Interviewer: We start with a nanobody against the Cellulomonas lipoprotein LpqN.

Target: MRTTAAVVCLGAALALAGCSRGEEPAGDDESGRTEIAPEGDALEIEALDDLGGGETYSDEVLSIAVPEGMTASATPAGGGTSIQLRAAGAPRAAVIVTVTPQEPANPDAVDAASAAAAAQLGASGVVDDLERVPATWSAVPYAVAATYTIALEGAEPLDGLLVTTHNEAETYLVAVSTEAPQGELLSSPGYDALRTLTLKD

Starting nanobody: QVQLVEYGGGSVQAGGYLRLSCVASGSTVLINTMGWYRQAPGKERELVASITSSGSTDYADSVKGRFTISRDNAKNTVYLQMNSLKPEDTAVYYCAAERLIYKGTIYWGQGTQVTVSS

How does it sit?

Designer: All structures and outcomes here are computed predictions, and real binding may differ. Numbering runs sequentially along each chain, without an antibody scheme.

In CDR1, Val29 lies against target Thr147, Tyr148 and Asp159. Binder Leu30 and, from CDR3, Leu100 both meet target Leu43 and Leu186. CDR3 also forms salt bridges to target Glu131 and Glu44, while the framework reaches target Gln182 and Gly183. This is our first template, the design each variant is compared with until one outranks it.

Interviewer: What does K103D do?

Designer: Binder Lys103 forms the salt bridge with target Glu44. The variant ranks lower and cannot be placed reliably, perhaps because aspartate turns attraction into repulsion.

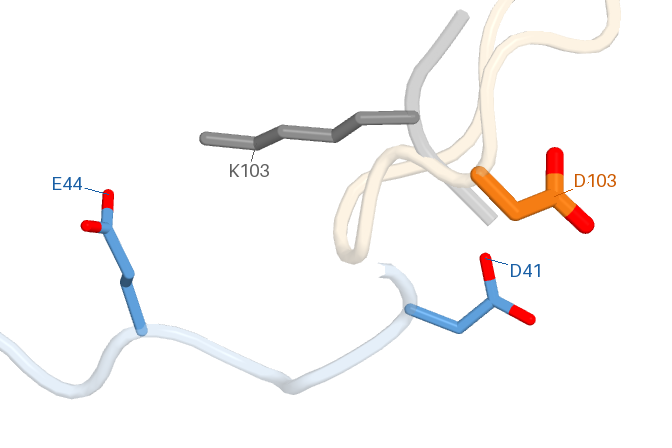
K103D overlaid on the template pose near target Asp41 and Glu44, with the old side chain gray, the new one orange and target residues blue. Here and below, any dashes link polar atoms that lie close in one sampled model; a bond that most other predictions lack is treated as absent in the text.

Interviewer: And V29L?

Designer: Binder Val29 rests on the target strands at Thr147, Tyr148 and Asp159. Predicted binding is weaker. The pose becomes uncertain, and leucine may be too long for this spot.

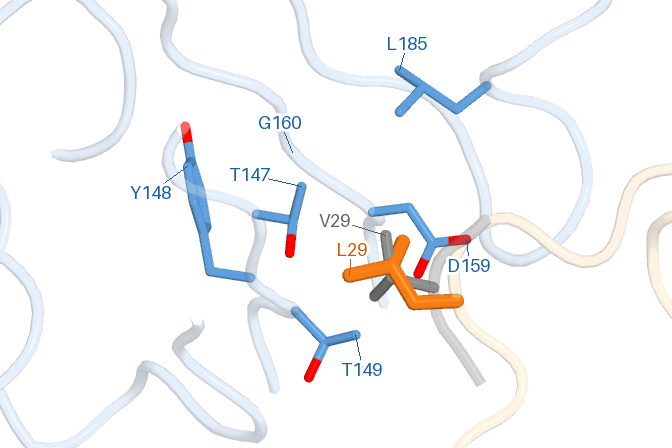
V29L beside target Thr147, Tyr148 and Asp159.

Interviewer: What about I101M/Y102A?

Designer: In CDR3, Ile101 touches target Leu43 and Val133, and Tyr102 touches target Ala37, Asp41 and Val133. The variant ranks far higher and becomes the template.

Binder Met101 lies along target Asp41, Ala42 and Leu43, and binder Ala102 makes a backbone-to-backbone hydrogen bond with that alanine. Binder Lys103 trades its salt bridge for contact with target Gly40. In CDR1, Ser27 gains target Glu131, while Leu30 loses target Leu186. A flexible residue beside a small one may let the backbones approach, though neither mutation can be credited alone.

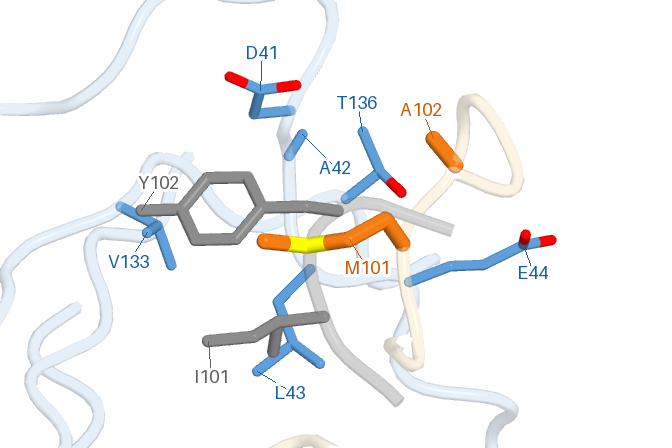
I101M/Y102A near target Asp41, Ala42, Leu43 and Val133, with the old binder overlaid on the new pose.

Interviewer: How does I31L/L100D fare?

Designer: Binder Ile31 grazes target Leu186, while binder Leu100 nestles against target Leu43, Leu186 and Tyr191. The pair is computed to be very unfavorable. No dependable pose emerges. Putting a charge in a hydrophobic patch is the likelier cause, but the mutations are not separated.

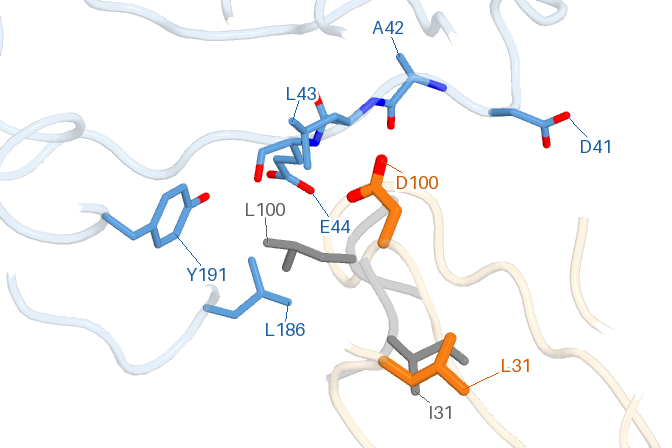
I31L/L100D overlaid on the template pose near target Leu43, Leu186 and Tyr191.

Interviewer: And S27D/S54T?

Designer: Binder Ser27 contacts target Glu131, and Ser54 in CDR2 just reaches target Ser187. The predicted effect is strongly negative. The placement is unreliable, but aspartate could be repelled by target Glu131 and Asp129.

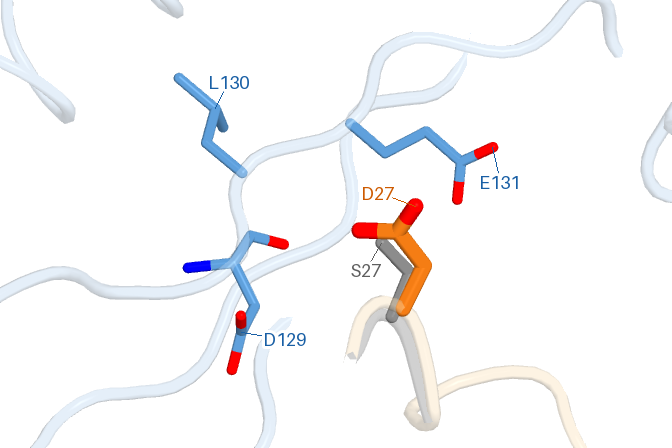
S27D beside target Asp129, Leu130 and Glu131.

Interviewer: What happens with L30N/R99F?

Designer: Binder Leu30 sits against target Leu43 and Thr147, and binder Arg99 forms the salt bridge to target Glu131. This variant ranks far lower, with no trustworthy pose. Losing the hydrophobic side chain, the charge or both could explain it.

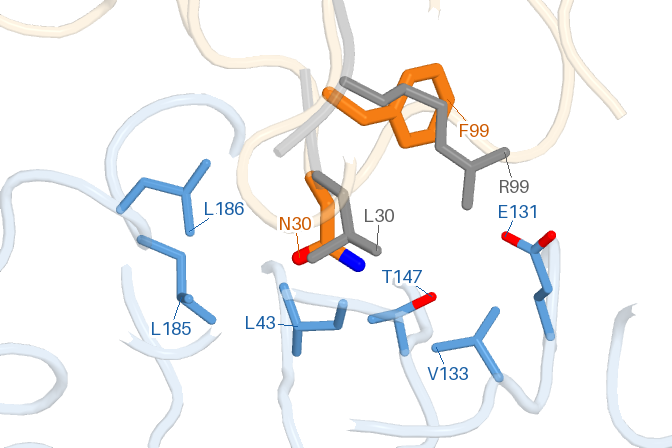
L30N/R99F overlaid on the template pose near target Leu43, Glu131 and Thr147.

Interviewer: And with N32R/S53A?

Designer: Binder Asn32 brushes target Leu186, and binder Ser53 skims target Gly183, Leu186 and Ser187. The pair is expected to help and is carried forward. The new residues make the same faint contacts, which leaves the gain unexplained.

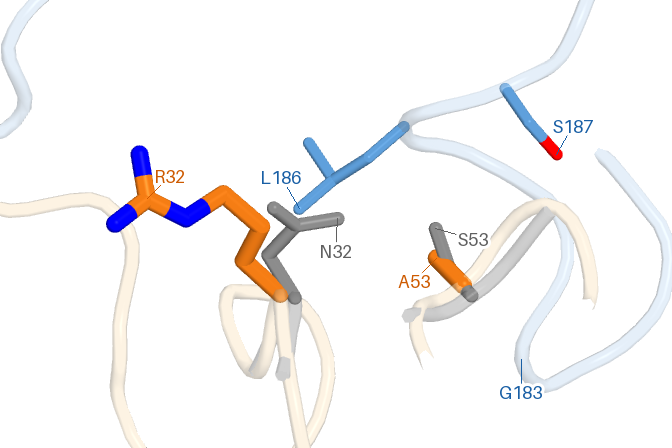
N32R/S53A beside target Gly183, Leu186 and Ser187.

Interviewer: What does R32N/M101T do?

Designer: Binder Arg32 grazes target Leu186, while binder Met101 now spans target Asp41, Ala42, Leu43 and Val133. Predicted binding is weaker. Asparagine keeps the faint contact, but the short threonine misses target Leu43 and Val133. That lost hydrophobic contact may matter, as may the reversal at position 32.

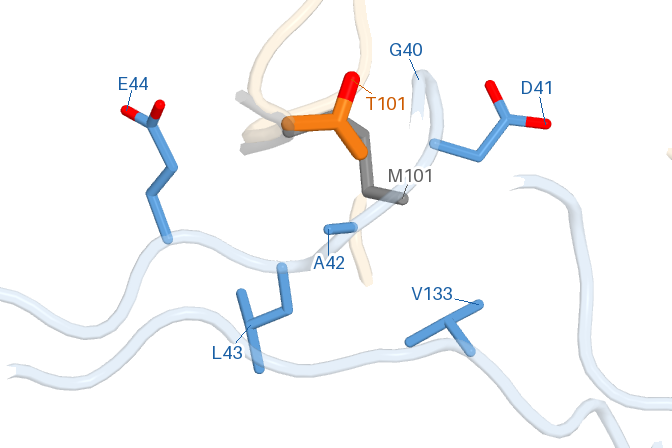
M101T beside target Asp41, Ala42, Leu43 and Val133.

Interviewer: How about K103H?

Designer: Binder Lys103 leans on target Gly40. The mutation is expected to hurt considerably. Histidine contacts target Asp41 and gains a backbone hydrogen bond there, but binder Met101 loses target Val133. Histidine is mostly neutral, so it may suit this acidic loop less than lysine does.

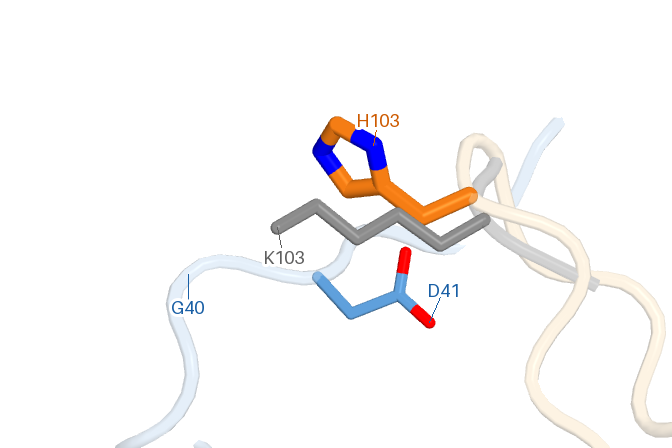
K103H beside target Gly40 and Asp41.

Interviewer: And S27T/R99K?

Designer: Both binder residues meet target Glu131, Ser27 by packing and Arg99 through its salt bridge. The variant ranks lower. Lysine keeps the bridge, and threonine adds a hydrogen bond to target Glu131 and contact with target Asp129, so the contacts do not account for the drop.

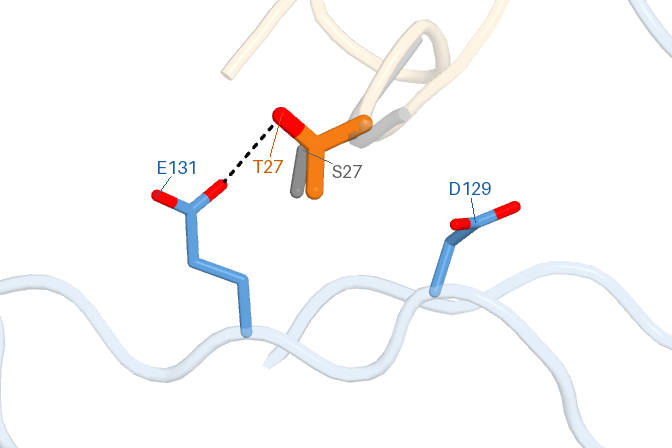
S27T beside target Asp129 and Glu131.

Interviewer: What comes of R32Y/L100T?

Designer: Binder Arg32 lies at the edge of target Leu186, and binder Leu100 covers target Leu43 and Leu186. Predicted binding is much weaker, and the pose is unresolved. Threonine, like aspartate earlier, may be too short and polar for those leucines, although the tyrosine could contribute.

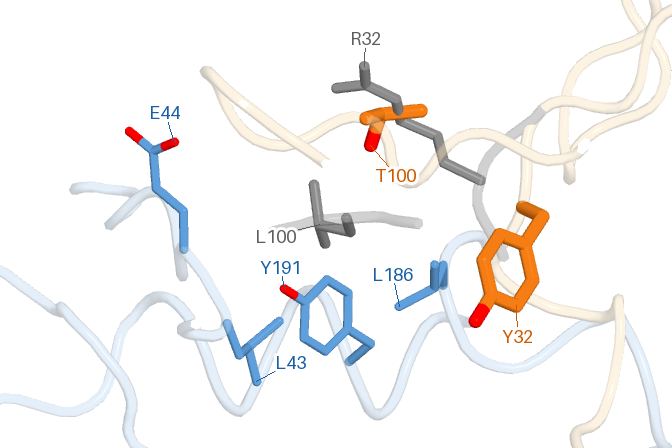
R32Y/L100T overlaid on the template pose near target Leu43, Leu186 and Tyr191.

Interviewer: And V29I/T105R?

Designer: Binder Val29 touches target Thr147, Tyr148 and Asp159, and binder Thr105 hydrogen-bonds to target Asp41. Together the mutations are computed to be highly unfavorable. Isoleucine keeps valine's partners, and arginine forms a salt bridge with target Asp41. However, binder Ser27 loses target Glu131, and binder Met101 loses target Leu43 and Val133. Extra bulk at either site may shift the loops.

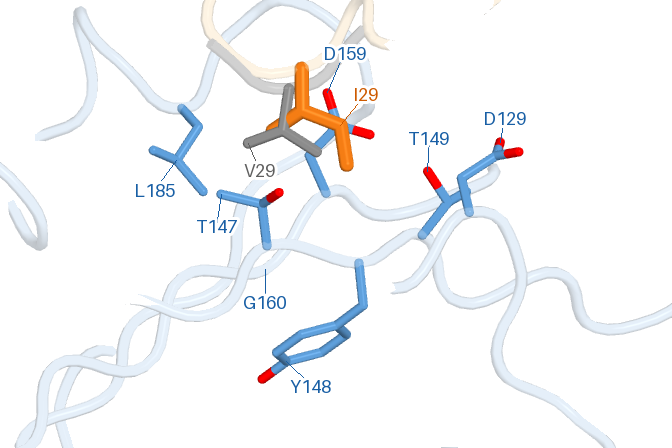
V29I beside target Thr147, Tyr148 and Asp159.

Interviewer: What about V29T?

Designer: Binder Val29 presents two methyl groups at that same strand site, and threonine swaps one for a hydroxyl. It ranks far lower. It still touches target Thr147 and Asp159, but replaces packing against target Tyr148 with a hydrogen bond to its backbone. That bond may not repay the cost of stripping water from the hydroxyl.

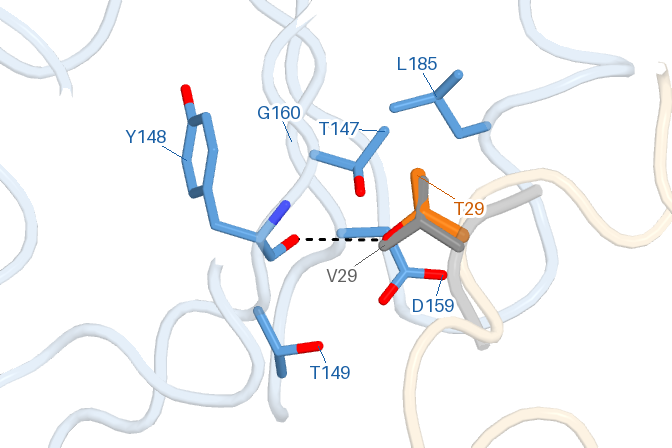
V29T beside target Thr147, Tyr148 and Asp159.

Interviewer: How does A53S fare?

Designer: Binder Ala53 lightly touches target Gly183, Leu186 and Ser187. The predicted effect is positive, making this the template. The restored serine has a backbone hydrogen bond with target Ser187, which may steady CDR2. Since undoing S53A is favorable, N32R appears responsible for that pair's earlier gain.

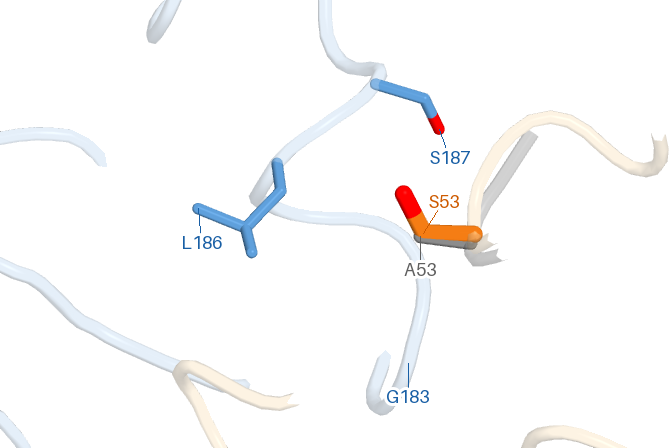
A53S beside target Gly183, Leu186 and Ser187.

Interviewer: And S53D/A102D?

Designer: Binder Ser53 and Ala102 have backbone hydrogen bonds with target Ser187 and Ala42, respectively. Predicted binding is far weaker. Both aspartates still bond to those partners, but binder Asp102 sits close to target Asp41. Repulsion there plausibly outweighs the hydrogen bonds, though position 53 may share the blame.

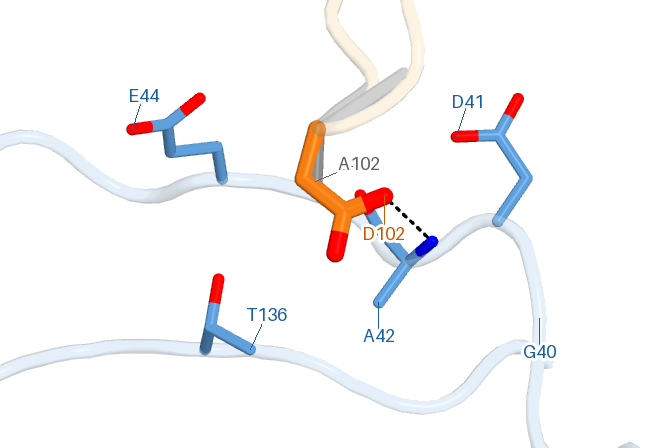
A102D beside target Asp41, Ala42 and Glu44.

Interviewer: What does A102K do?

Designer: Binder Ala102 holds target Ala42 backbone to backbone. The mutation is computed to be favorable and joins the template. Lysine retains that bond and adds a backbone hydrogen bond with target Asp41. Its charge probably suits the acidic loop, although no salt bridge appears. Evidently this position need not be small.

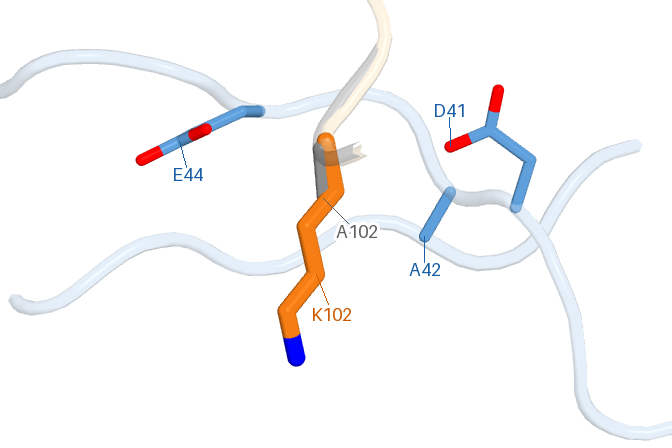
A102K beside target Asp41, Ala42 and Glu44.

Interviewer: What about G26R?

Designer: Binder Gly26 only just reaches target Asp129. The predicted effect is strongly negative, and the binder has no reliable placement. Despite the nearby acid, CDR1 may need glycine's small size or backbone freedom.

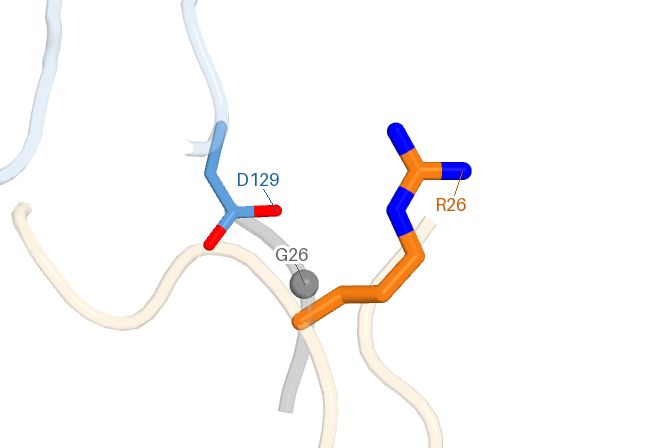
G26R overlaid on the template pose near target Asp129.

Interviewer: And S27R?

Designer: Binder Ser27 now both touches and hydrogen-bonds to target Glu131. The variant ranks lower. Arginine still touches that glutamate but bonds to the backbone of target Leu130 instead, while binder Lys102 and Lys103 lose their contacts with target Asp41. A long side chain here may disturb how CDR3 sits.

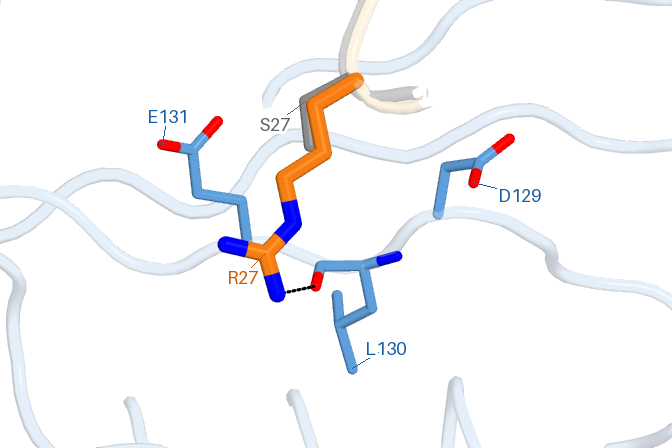
S27R beside target Asp129, Leu130 and Glu131.

Interviewer: Which design ranks highest overall?

Designer: The one carrying N32R/I101M/Y102K relative to the start. It ranks far higher than the starting nanobody, and its interface is predicted with confidence.

Final nanobody: QVQLVEYGGGSVQAGGYLRLSCVASGSTVLIRTMGWYRQAPGKERELVASITSSGSTDYADSVKGRFTISRDNAKNTVYLQMNSLKPEDTAVYYCAAERLMKKGTIYWGQGTQVTVSS

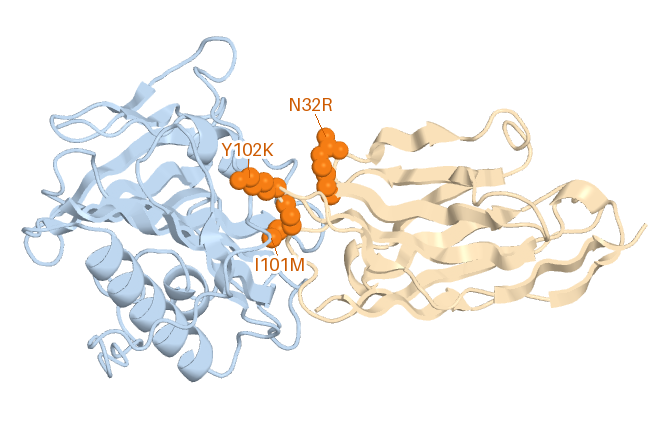
The whole final complex, with the target pale blue, the binder pale orange and the side chains that differ from the start as orange spheres.

Interviewer: What does this target want from a binder?

Designer: The predictions favor a closely fitted hydrophobic center. Binder Val29 suits the target strands at Thr147, Tyr148 and Asp159 better than a longer or more polar residue. Binder Leu30, Leu100 and Met101 gather around target Leu43, with Leu100 also covering target Leu186 and Tyr191, though the evidence for those three comes from paired mutations.

Around that center, they favor positive charge and backbone hydrogen bonds: binder Arg99 at target Glu131, and binder Lys102 and Lys103 along target Gly40 to Ala42. Binder Arg32 also seems beneficial, for no clear structural reason. At the edges, they prefer the binder's small Gly26, Ser27 and Ser53.

They disfavor acidic residues near the target's acids, polar replacements in the hydrophobic center, and extra bulk in CDR1 at positions 26, 27 and 29. An added hydrogen bond or salt bridge is not expected to be enough when it costs packing.